The target is a DUF1822 family protein from Cyanophyceae.

Target sequence: MNNHFQDINDELLEFPELAEIIHLDSEQTEQAWQITKQLKADKGKLQIYSQALALVAFEEWLSKREPNLLIDRRKISLLHPESAEAINAVCNLQVGNFKVCLIPTFSFSDEIITLPQTIIDVPEFAAHFYIVIGVEDELEVAAIRGFSRYDELVSMTAKMPILSDASYEINLAAFHQQTNELLLYLQCLSPADIQLPAISVNRKDYLKDLMQILTQKAVNTGLWIQNQLDEVAQELSWQLLPAPSMRRTQTTPSEELDGILTEIDDVEIPSNAARSYRDIELAGIKLRLYALTWLLLSTEGDWSLLLILGAIPGNKPPLGVKLRISNLTKVLDKQVLQPDDNYNHLYIQIAGSKKEKFLVTVTSDDGKDEISVLFEFRPE

Starting minibinder: DDDDRPRWILLLKSRSGEYFWVNARLIRDDDDDDYKIELKSGVSFRFKLRRIDDDDDRPVYEIL

Folding the sequences together gives this model.
């Protein structure tokens, strides 16, 4: 029964590098704690510490298995506050020429992991490899629990629902379990063998917007269809407007809006569109923002949002004011108020899926002041 | 079965000199160190390897 190859296989499987257990010493746990303390996170210091432990554990594992594959510490997301806030559940890094995403878990027994949508669907955060690392802080050990390539992970998530916290739930059994296969890929593939999506040209505005989308409370425009304002809308001083009036004087916000809408001929607005407005002050300039929302009949649960921005009546047009809209994946549109004989208002219309959120940002001419509002559409 | 062949154990030496193994086999396409590596999962790719021992029972390949 026994043969020579069986004895060799048993010896290889008994070495710690094949078990994926990574022992952390006090210097390494202190390093993880120092990384955590340097990040000014209002919440989630335990989560950040878990990411730091995963980073230190991965560095230890890689240095023992392939010291010639270098980690570029300048590109570790956890060490840069702006990047750490944008993708605060995971740690992105570069190993040689590969982008790698480390996904910490709090134990070795989890069968379901939660992945932020951003690390898959946002081109700037996409990685060639996604590595799940279990961390047992009390035992000072970590383990690589599995990995996946970008193309495999996108294929897995393509038809999965996005949870309300903008994440995917994935069974860890779908990941590759043998970590030596990862070592083989890192040494033998080129980054070009795993195609990543193109990077957005509007990266600076997008990264700022992404952080706001992930942290800000949304105004639920779905309630506007029911003539209701949610608590967020009330706190931001949104006011519902009545159905269109037969009057044409423009003396009230509803009458002003009706007049503006006669000038917008490239947007088809249903008569039952819900309508609201908010007055804001930005750099001493008094502005009025209208928002109109309605369901799209052609697609279940899809919705439209029309935004109209201008000065409060009686004030001069606020030239140079900017209106920008972003979703989770990109900047969708932006407009700047320019001199124009015909229009004193900016407008942008967008359509979204049932669970999509839109960040709307109004920025002063000099770019120093801005206000943002996050919108969603839910039936309750 | 004890007589099962082929084997799915590929012994490798990394570029740093560390030894490891993967569940894979080699399919040789030509004579110039170019091998098709087939993983047990069914995934295949090509890479250059060099055999670095004389043990026909336990061949070891260096990643080039």
């Amino acid at each position: 029964m026994n043969n020579h190859f069986q004895d060799i296989n048993d010896e290889l499987l008994e070495f710690p590098e094949l078990a994926e257990i990574i022992h952390l010493d006090s210097e390494q746990t202190e390093q993880a704690w120092q990384i955590t303390k340097q990040l000014k996170a209002d919440k989630g210091k335990l989560q950040i510490y878990s990411q730091a432990l995963a980073l230190v554990a991965f560095e230890e594992w890689l240095s023992k298995r392939e010291p010639n594959l270098l980690i570029d510490r300048r590109k570790i997301s956890l060490l840069h506050p702006e990047s750490a806030e944008a993708i605060n559940a995971v740690c992105n890094l570069q190993v040689g020429n590969f982008k790698v995403c480390l996904i910490p878990t709090f134990s070795f027994s989890d069968e379901i992991i939660t992945l932020p949508q951003t690390i898959i669907d946002v081109p700037e955060f996409a990685a060639h490899f996604y590595i799940v690392i279990g961390v047992e802080d009390e035992l000072e050990v970590a383990a690589i629990r599995g990995f996946s390539r970008y193309d495999e992970l996108v294929s897995m998530t393509a038809k999965m629902p996005i949870l309300s916290d903008a994440s995917y739930e994935i069974n860890l059994a779908a990941f590759h379990q043998q970590t030596n296969e990862l070592l083989l890929y890192l040494q033998c593939l080129s980054p070009a063998d795993i195609q990543l999506p193109a990077i957005s040209v509007n990266r600076k505005d997008y990264l700022k917007d992404l952080m706001q989308i992930l942290t800000q409370k949304a105004v639920n425009t779905g309630l506007w269809i029911q003539n209701q304002l949610d608590e967020v809308a009330q706190e931001l001083s949104w006011q519902l407007l009545p159905a269109p009036s037969m009057r044409r004087t423009q003396t009230t916000p509803s009458e002003e809006l009706d007049g503006i809408l006669t000038e917008i001929d490239d947007v088809e607005i249903p008569s039952n569109a819900a309508r609201s407005y908010r007055d804001i002050e930005l750099a001493g300039i008094k502005l009025r923002l209208y928002a109109l929302t309605w369901l799209l009949l052609s697609t279940e649960g899809d919705w439209s949002l029309l935004l109209i921005l201008g000065a409060i009546p009686g004030n001069k047009p606020p030239l140079g004011v900017k209106l920008r809209i972003s979703n989770l994946t990109k900047v969708l549109d932006k407009q700047v108020l320019q001199p124009d004989d015909n229009y004193n208002h900016l407008y942008i219309q967008i359509a979204g899926s049932k669970k999509e959120k839109f960040l709307v940002t109004v920025t002063s001419d000099d770019g120093k002041d801005e206000i943002s509002v996050l919108f969603e559409f839910r039936p309750e | 079965d004890d007589d099962d062949r082929p084997r799915w154990i590929l012994l490798l030496k990394s570029r740093s000199g560390e030894y490891f193994w993967v569940n894979a086999r080699l399919i040789r396409d030509d004579d110039d160190d170019d091998y098709k590596i087939e993983l047990k999962s069914g995934v295949s790719f090509r890479f250059k390897l060099r055999r670095i021992d004389d043990d026909d029972d336990r061949p070891v390949y260096e990643i080039l």

All structures and outcomes here are computed predictions, with no binding measurements behind them.

The first design changes binder Ser14 to Tyr and Asp57 to Phe, and it ranks worse than the start. Ser14, on strand 1, hydrogen bonds to target Glu66, while loop residue Asp57 has no stable contact. A bulky ring may not fit where serine does, but the variant cannot be placed reliably on the target.

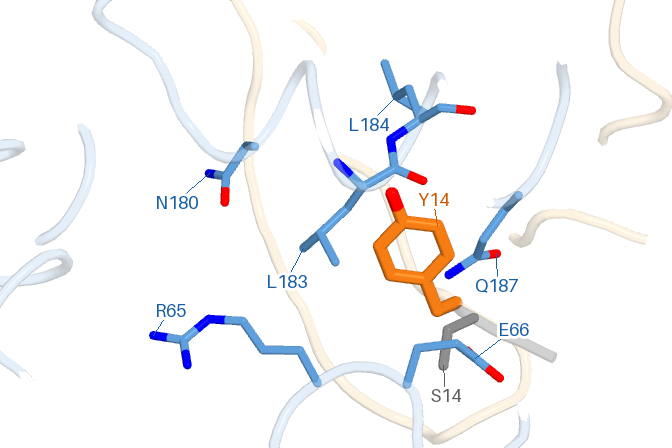
Ser14 to Tyr near target Arg65, Glu66 and Gln187, with the old side chain gray, the new one orange and target residues blue. These views use one predicted model apiece and draw its polar contacts as dashes; only those that persist from model to model count as bonds in the text.

Changing Leu11 to Asn and Phe20 to Ala also weakens the modelled interaction. Leu11 only grazes target Leu12, but Phe20, on strand 2, lies against target Asn180 and Leu183. Alanine would remove most of that packing surface, a plausible reason why no dependable binding mode emerges.

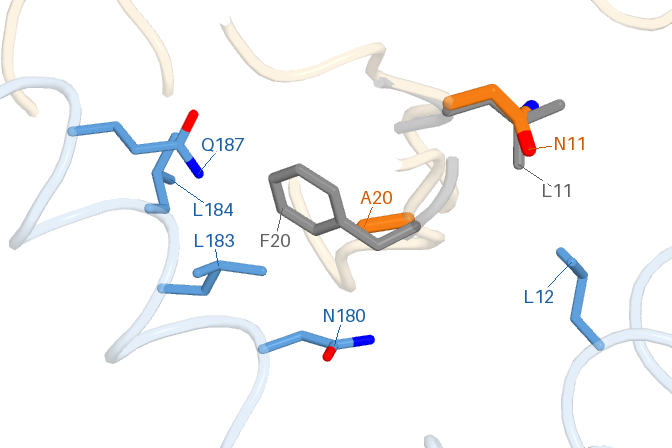
Phe20 to Ala and Leu11 to Asn, overlaid on the earlier pose, with target Leu12, Asn180 and Leu183.

With Asp2 to Asn, Phe20 to Val and Asn23 to Leu, the design is inferior by the score, and its placement is uncertain. The two loop residues, Asp2 and Asn23, have little or no target contact. Suspicion falls on Val20, which is hydrophobic but probably too short to replace the ring.

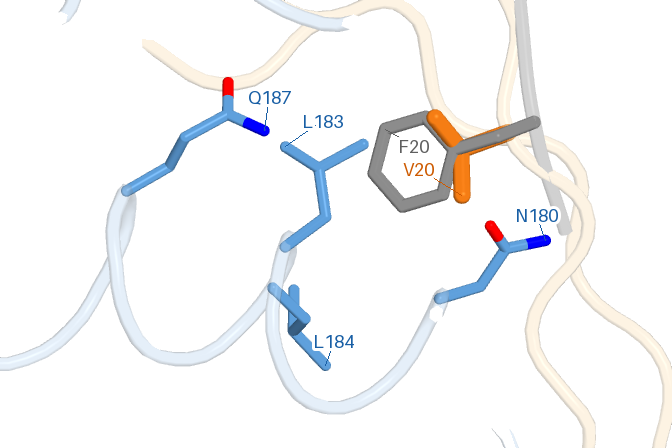
Phe20 to Val, overlaid on the earlier pose, with target Asn180 and Leu183.

Ser16 to Asn, Phe20 to Leu, Leu39 to Phe and Ile63 to Gln together rank worse. Besides the ring at position 20, this alters Ser16, which hydrogen bonds to target Glu66; Leu39, against target Glu181 and Tyr185; and Ile63, against target Gln187 and Cys188. With four contact residues changed and no trustworthy complex, blame cannot be assigned.

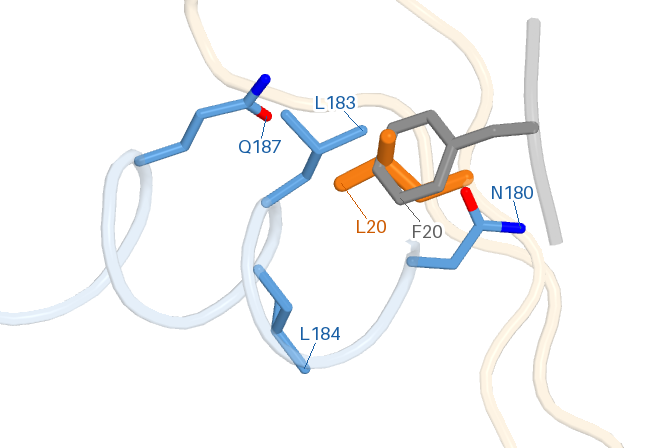
Phe20 to Leu beside target Asn180, Leu183 and Leu184.

The modelled interaction gets weaker with Ser16 to Thr, Val22 to Gln and Leu39 to Phe, so the start remains the current lead. Val22 rests against target Asn180 and Leu184, where a longer, polar side chain may fit poorly. The new geometry is unresolved, and the added bulk at binder positions 16 and 39 could also matter.

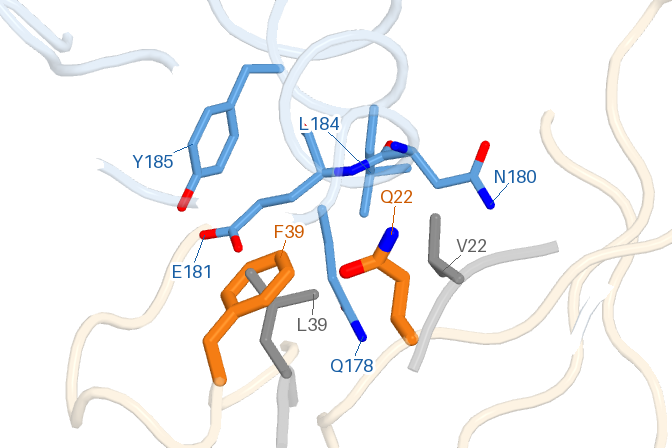
Val22 to Gln and Leu39 to Phe with target Asn180, Glu181, Leu184 and Tyr185.

Ile9 to Arg with Phe47 to Val ranks better, and this design becomes the current lead. Loop position 9 goes from no stable contact to brushing target Leu13. On strand 5, Val47 keeps phenylalanine's contact with target Cys188. The binder shifts, and its Ile37 now meets target Leu184. The smaller side chain may let the sheet settle differently, though neither substitution is tested alone.

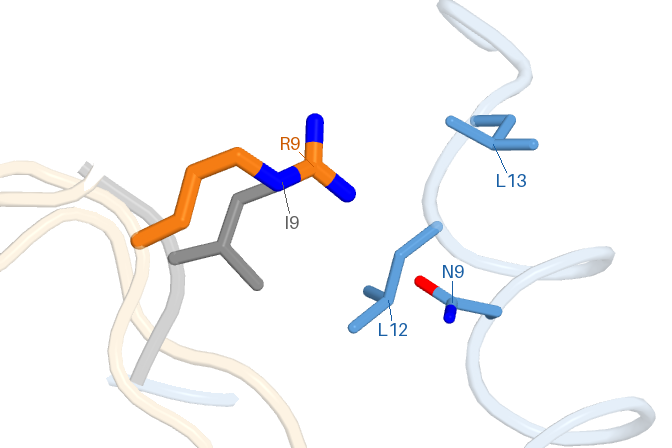
Ile9 to Arg near target Asn9, Leu12 and Leu13.

Adding Leu11 to Val, Ser14 to Asn, Phe20 to Leu and Leu39 to Gln makes the modelled interaction far weaker. Asn14 loses serine's hydrogen bond to target Glu66, and Val11 loses a marginal contact. Leu20 still reaches target Asn180 and Leu183, while Gln39 gives up target Glu181 but hydrogen bonds to Tyr185. Binder Glu18 gains a salt bridge to target Arg65, and binder Ile63 leaves target Gln187. The new polar contacts apparently cannot offset the losses.

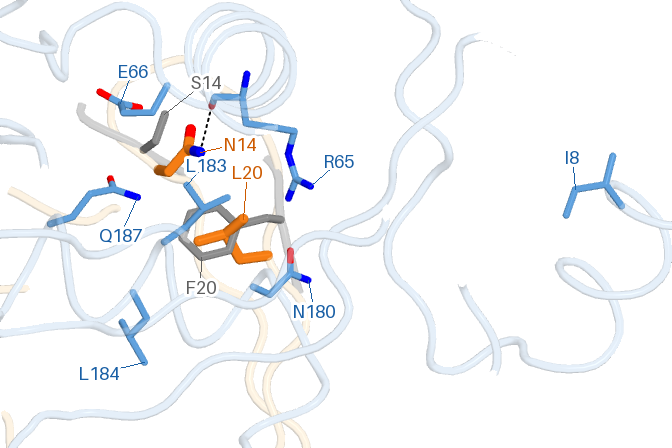
Phe20 to Leu and Ser14 to Asn with target Arg65, Glu66, Asn180 and Leu183.

A design with Ser14 to Asp, Asn23 to Ser, Phe45 to Ile and Ile63 to Leu ranks far worse and has no reliable docking. Aspartate would put a negative charge beside target Glu66, where serine offers a hydrogen bond. Isoleucine would also cover less of target Leu184, Tyr185 and Leu189 than Phe45 does from strand 5. Either could be costly.

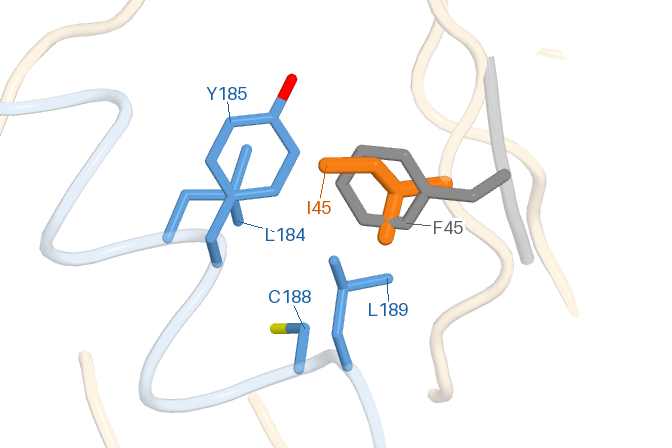
Phe45 to Ile, overlaid on the earlier pose, with target Leu184, Tyr185 and Leu189.

Glu18 to Val, Phe20 to Tyr and Val43 to Glu strengthen the modelled interaction, and all three are carried forward. Val18 lies against target Arg65, which glutamate only skims. Tyr20 keeps the ring's contacts and adds packing and a hydrogen bond with target Gln187. On strand 5, Glu43 turns valine's faint contacts into a salt bridge with target Arg149 and a hydrogen bond and packing with Tyr185. Together these gains seem to outweigh the nearby negative charge of target Glu152 and binder Val22's lost contact with target Leu184.

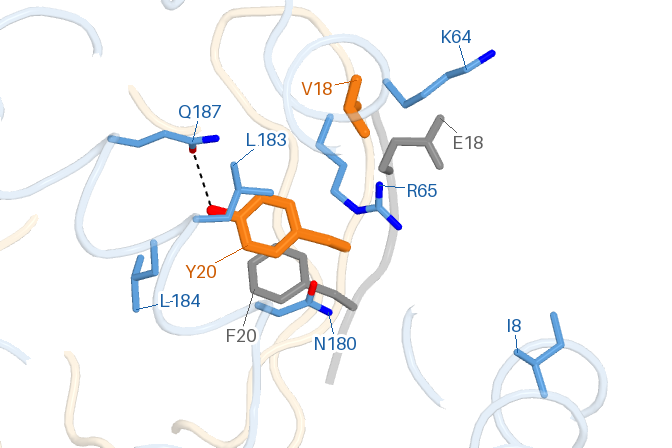
Phe20 to Tyr and Glu18 to Val with target Arg65, Asn180, Leu183 and Gln187.

Combining Ser16 to His, Tyr20 to Leu and Leu39 to Arg is far inferior by the score. In the current lead, Ser16 hydrogen bonds to target Glu66 and Asn68, where histidine may be too large. Leu20 cannot supply tyrosine's hydrogen bond, and Arg39 puts a charge where leucine meets target Tyr185. These remain inferences, since the variant finds no convincing placement.

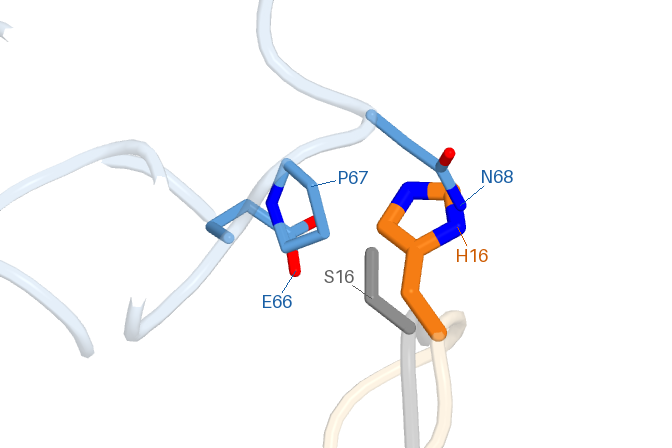
Ser16 to His, overlaid on the earlier pose, with target Glu66, Pro67 and Asn68.

Val18 to Leu, Glu43 to Asn and Arg58 to Ile leave the ranking about level, and the current lead stays. Leu18 still contacts target Arg65, and loop position 58 remains uninvolved. Asn43 loses the salt bridge but hydrogen bonds to target Glu152 and Tyr185, so relief from repulsion may balance the lost attraction. As the binder shifts, its Arg15 gains a backbone hydrogen bond with target Gln187 and its Ile37 leaves target Leu184.

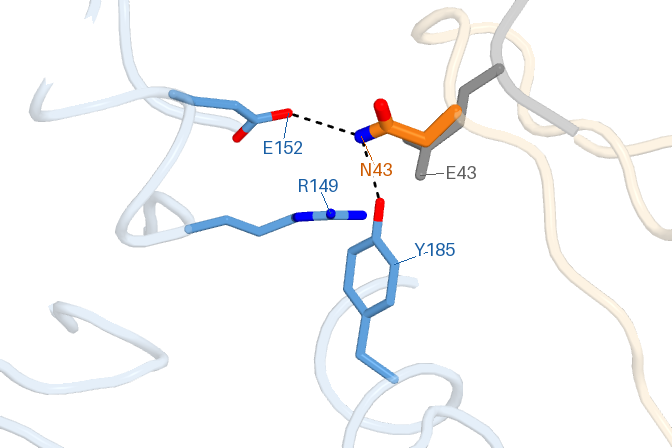
Glu43 to Asn among target Arg149, Glu152 and Tyr185.

After Val22 to Arg and Arg58 to Leu, the modelled interaction is much weaker, with no well-defined complex. Position 58 has no stable target contact and accepts isoleucine in the previous design. The likelier cause is Arg22, long and charged where a compact valine sits against target Asn180.

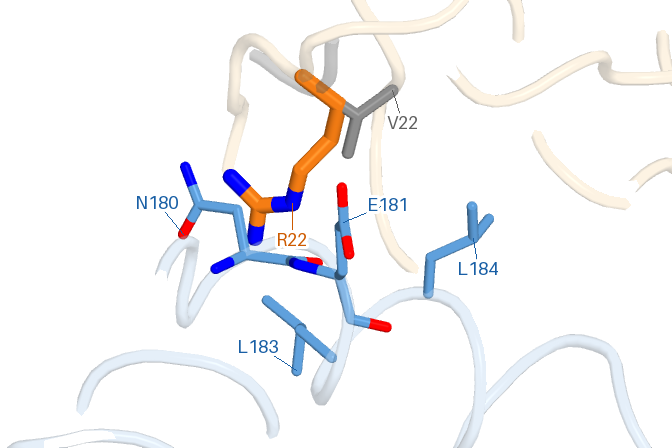
Val22 to Arg, overlaid on the earlier pose, with target Asn180, Glu181 and Leu184.

Leu12 to Val, Tyr20 to Ser and Asp57 to Ser rank far worse, leaving the binder's position uncertain. Binder Leu12 only grazes target Leu184, and Asp57 has no lasting contact. Ser20 keeps a hydroxyl but probably lacks the surface to cover target Asn180 and Leu183 and the reach to bond with Gln187.

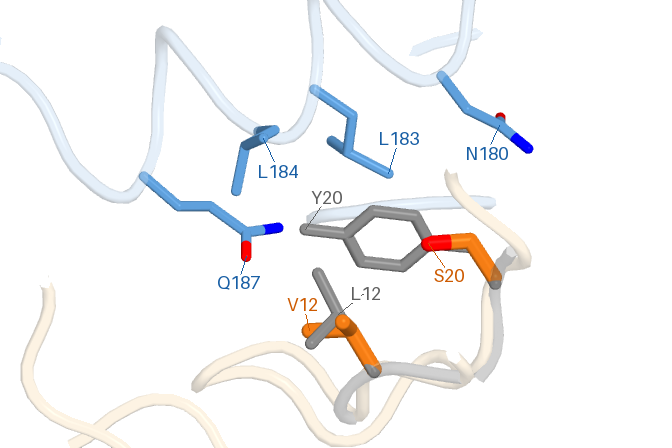
Tyr20 to Ser and Leu12 to Val, overlaid on the earlier pose, with target Asn180, Leu183, Leu184 and Gln187.

The design carrying Leu11 to Asn, Leu26 to Ile, Ile27 to Val and Lys40 to Glu is superior by the score and becomes the current lead. None of these positions, on strands 1 and 3 and a loop, holds a stable target contact before or after. Target Leu184 regains binder Val22 and loses binder Ile37, but the contacts do not really explain the improvement.

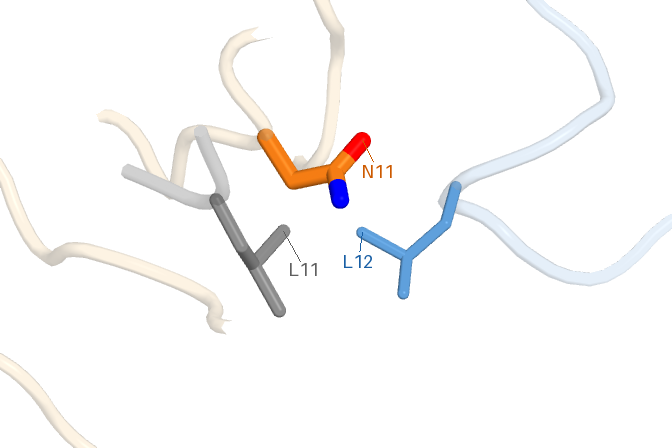
Leu11 to Asn near target Leu12.

With Leu12 to Arg, Val18 to Leu, Tyr19 to Phe and Val60 to Ala, the modelled interaction gets far weaker and no credible arrangement appears. Leu18, facing target Arg65, is tolerated in an earlier design, and the other positions have little or no target contact. Arg12 might disturb the binder's own packing, but the interface offers no clear explanation.

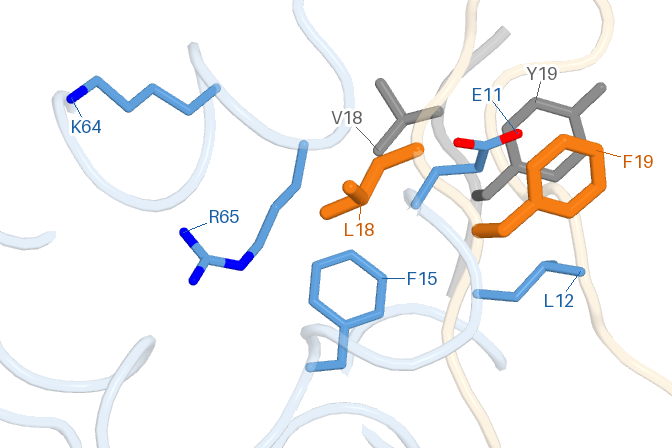
Val18 to Leu and Tyr19 to Phe, overlaid on the earlier pose, with target Phe15, Lys64 and Arg65.

Tyr20 to Trp, Glu43 to Phe and Ile63 to Leu rank worse than the current lead. Trp20 keeps target Asn180 and Leu183 but loses Gln187. Phe43 lies against target Arg149, Tyr185 and Leu189 without glutamate's salt bridge or hydrogen bond, and Leu63 adds contact with target Gln187. The binder shifts, gaining packing through its Leu39 and Phe45 while its Val18 leaves target Arg65. Extra nonpolar contact seems a poor trade for the polar bonds.

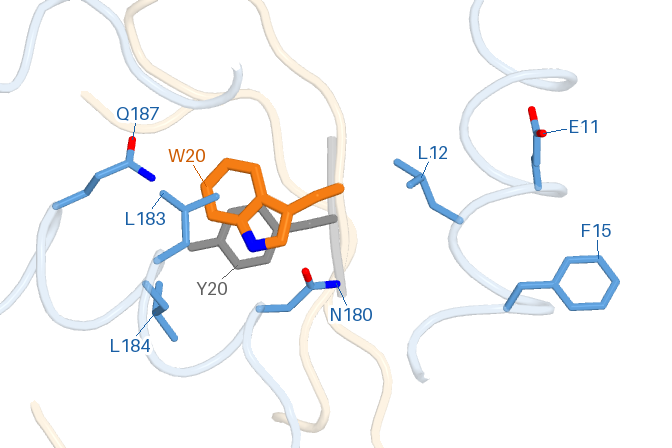
Tyr20 to Trp with target Asn180, Leu183 and Gln187.

The best design overall carries Ile9 to Arg, Leu11 to Asn, Glu18 to Val, Phe20 to Tyr, Leu26 to Ile, Ile27 to Val, Lys40 to Glu, Val43 to Glu and Phe47 to Val. It ranks far better than the start, and its interface is predicted with confidence.

Final sequence: DDDDRPRWRLNLKSRSGVYYWVNARIVRDDDDDDYKIELESGESFRVKLRRIDDDDDRPVYEIL

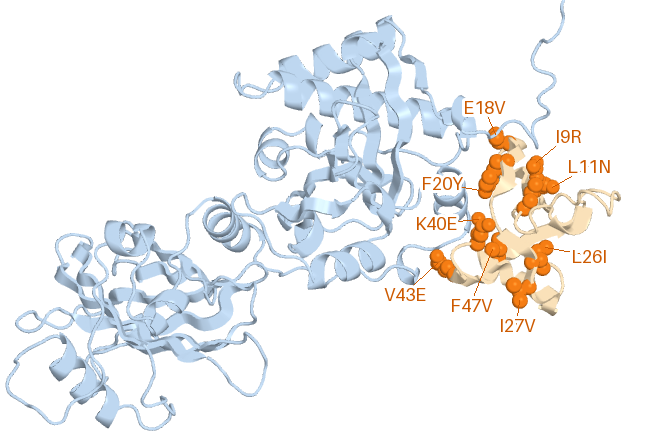
The final complex, with the target pale blue, the binder pale orange and side chains that differ from the start as orange spheres.

For this target, the predictions favor a sheet that covers target Asn180 through Leu189 with hydrophobic side chains and adds polar bonds around them. Binder position 20 does best with an aromatic ring against target Asn180 and Leu183, preferably tyrosine, which also bonds to Gln187. Compact Val22, Leu39 and Phe45 cover target Leu184, Tyr185 and Leu189, while Val47 and Ile63 suffice at target Cys188.

Around that patch, the favored binder residues are small serines at 14 and 16 near target Glu66, an aliphatic residue at 18 against target Arg65, and Glu or Asn at 43 bonding to target Tyr185. Binder Arg15 and Trp21 add backbone-mediated hydrogen bonds with target Gln187 and Asn180, respectively. The predictions disfavor designs that remove the ring at 20 or 45, put long polar residues at 22 or 39, or replace either serine. Because every substitution comes with others, each of these preferences is an inference.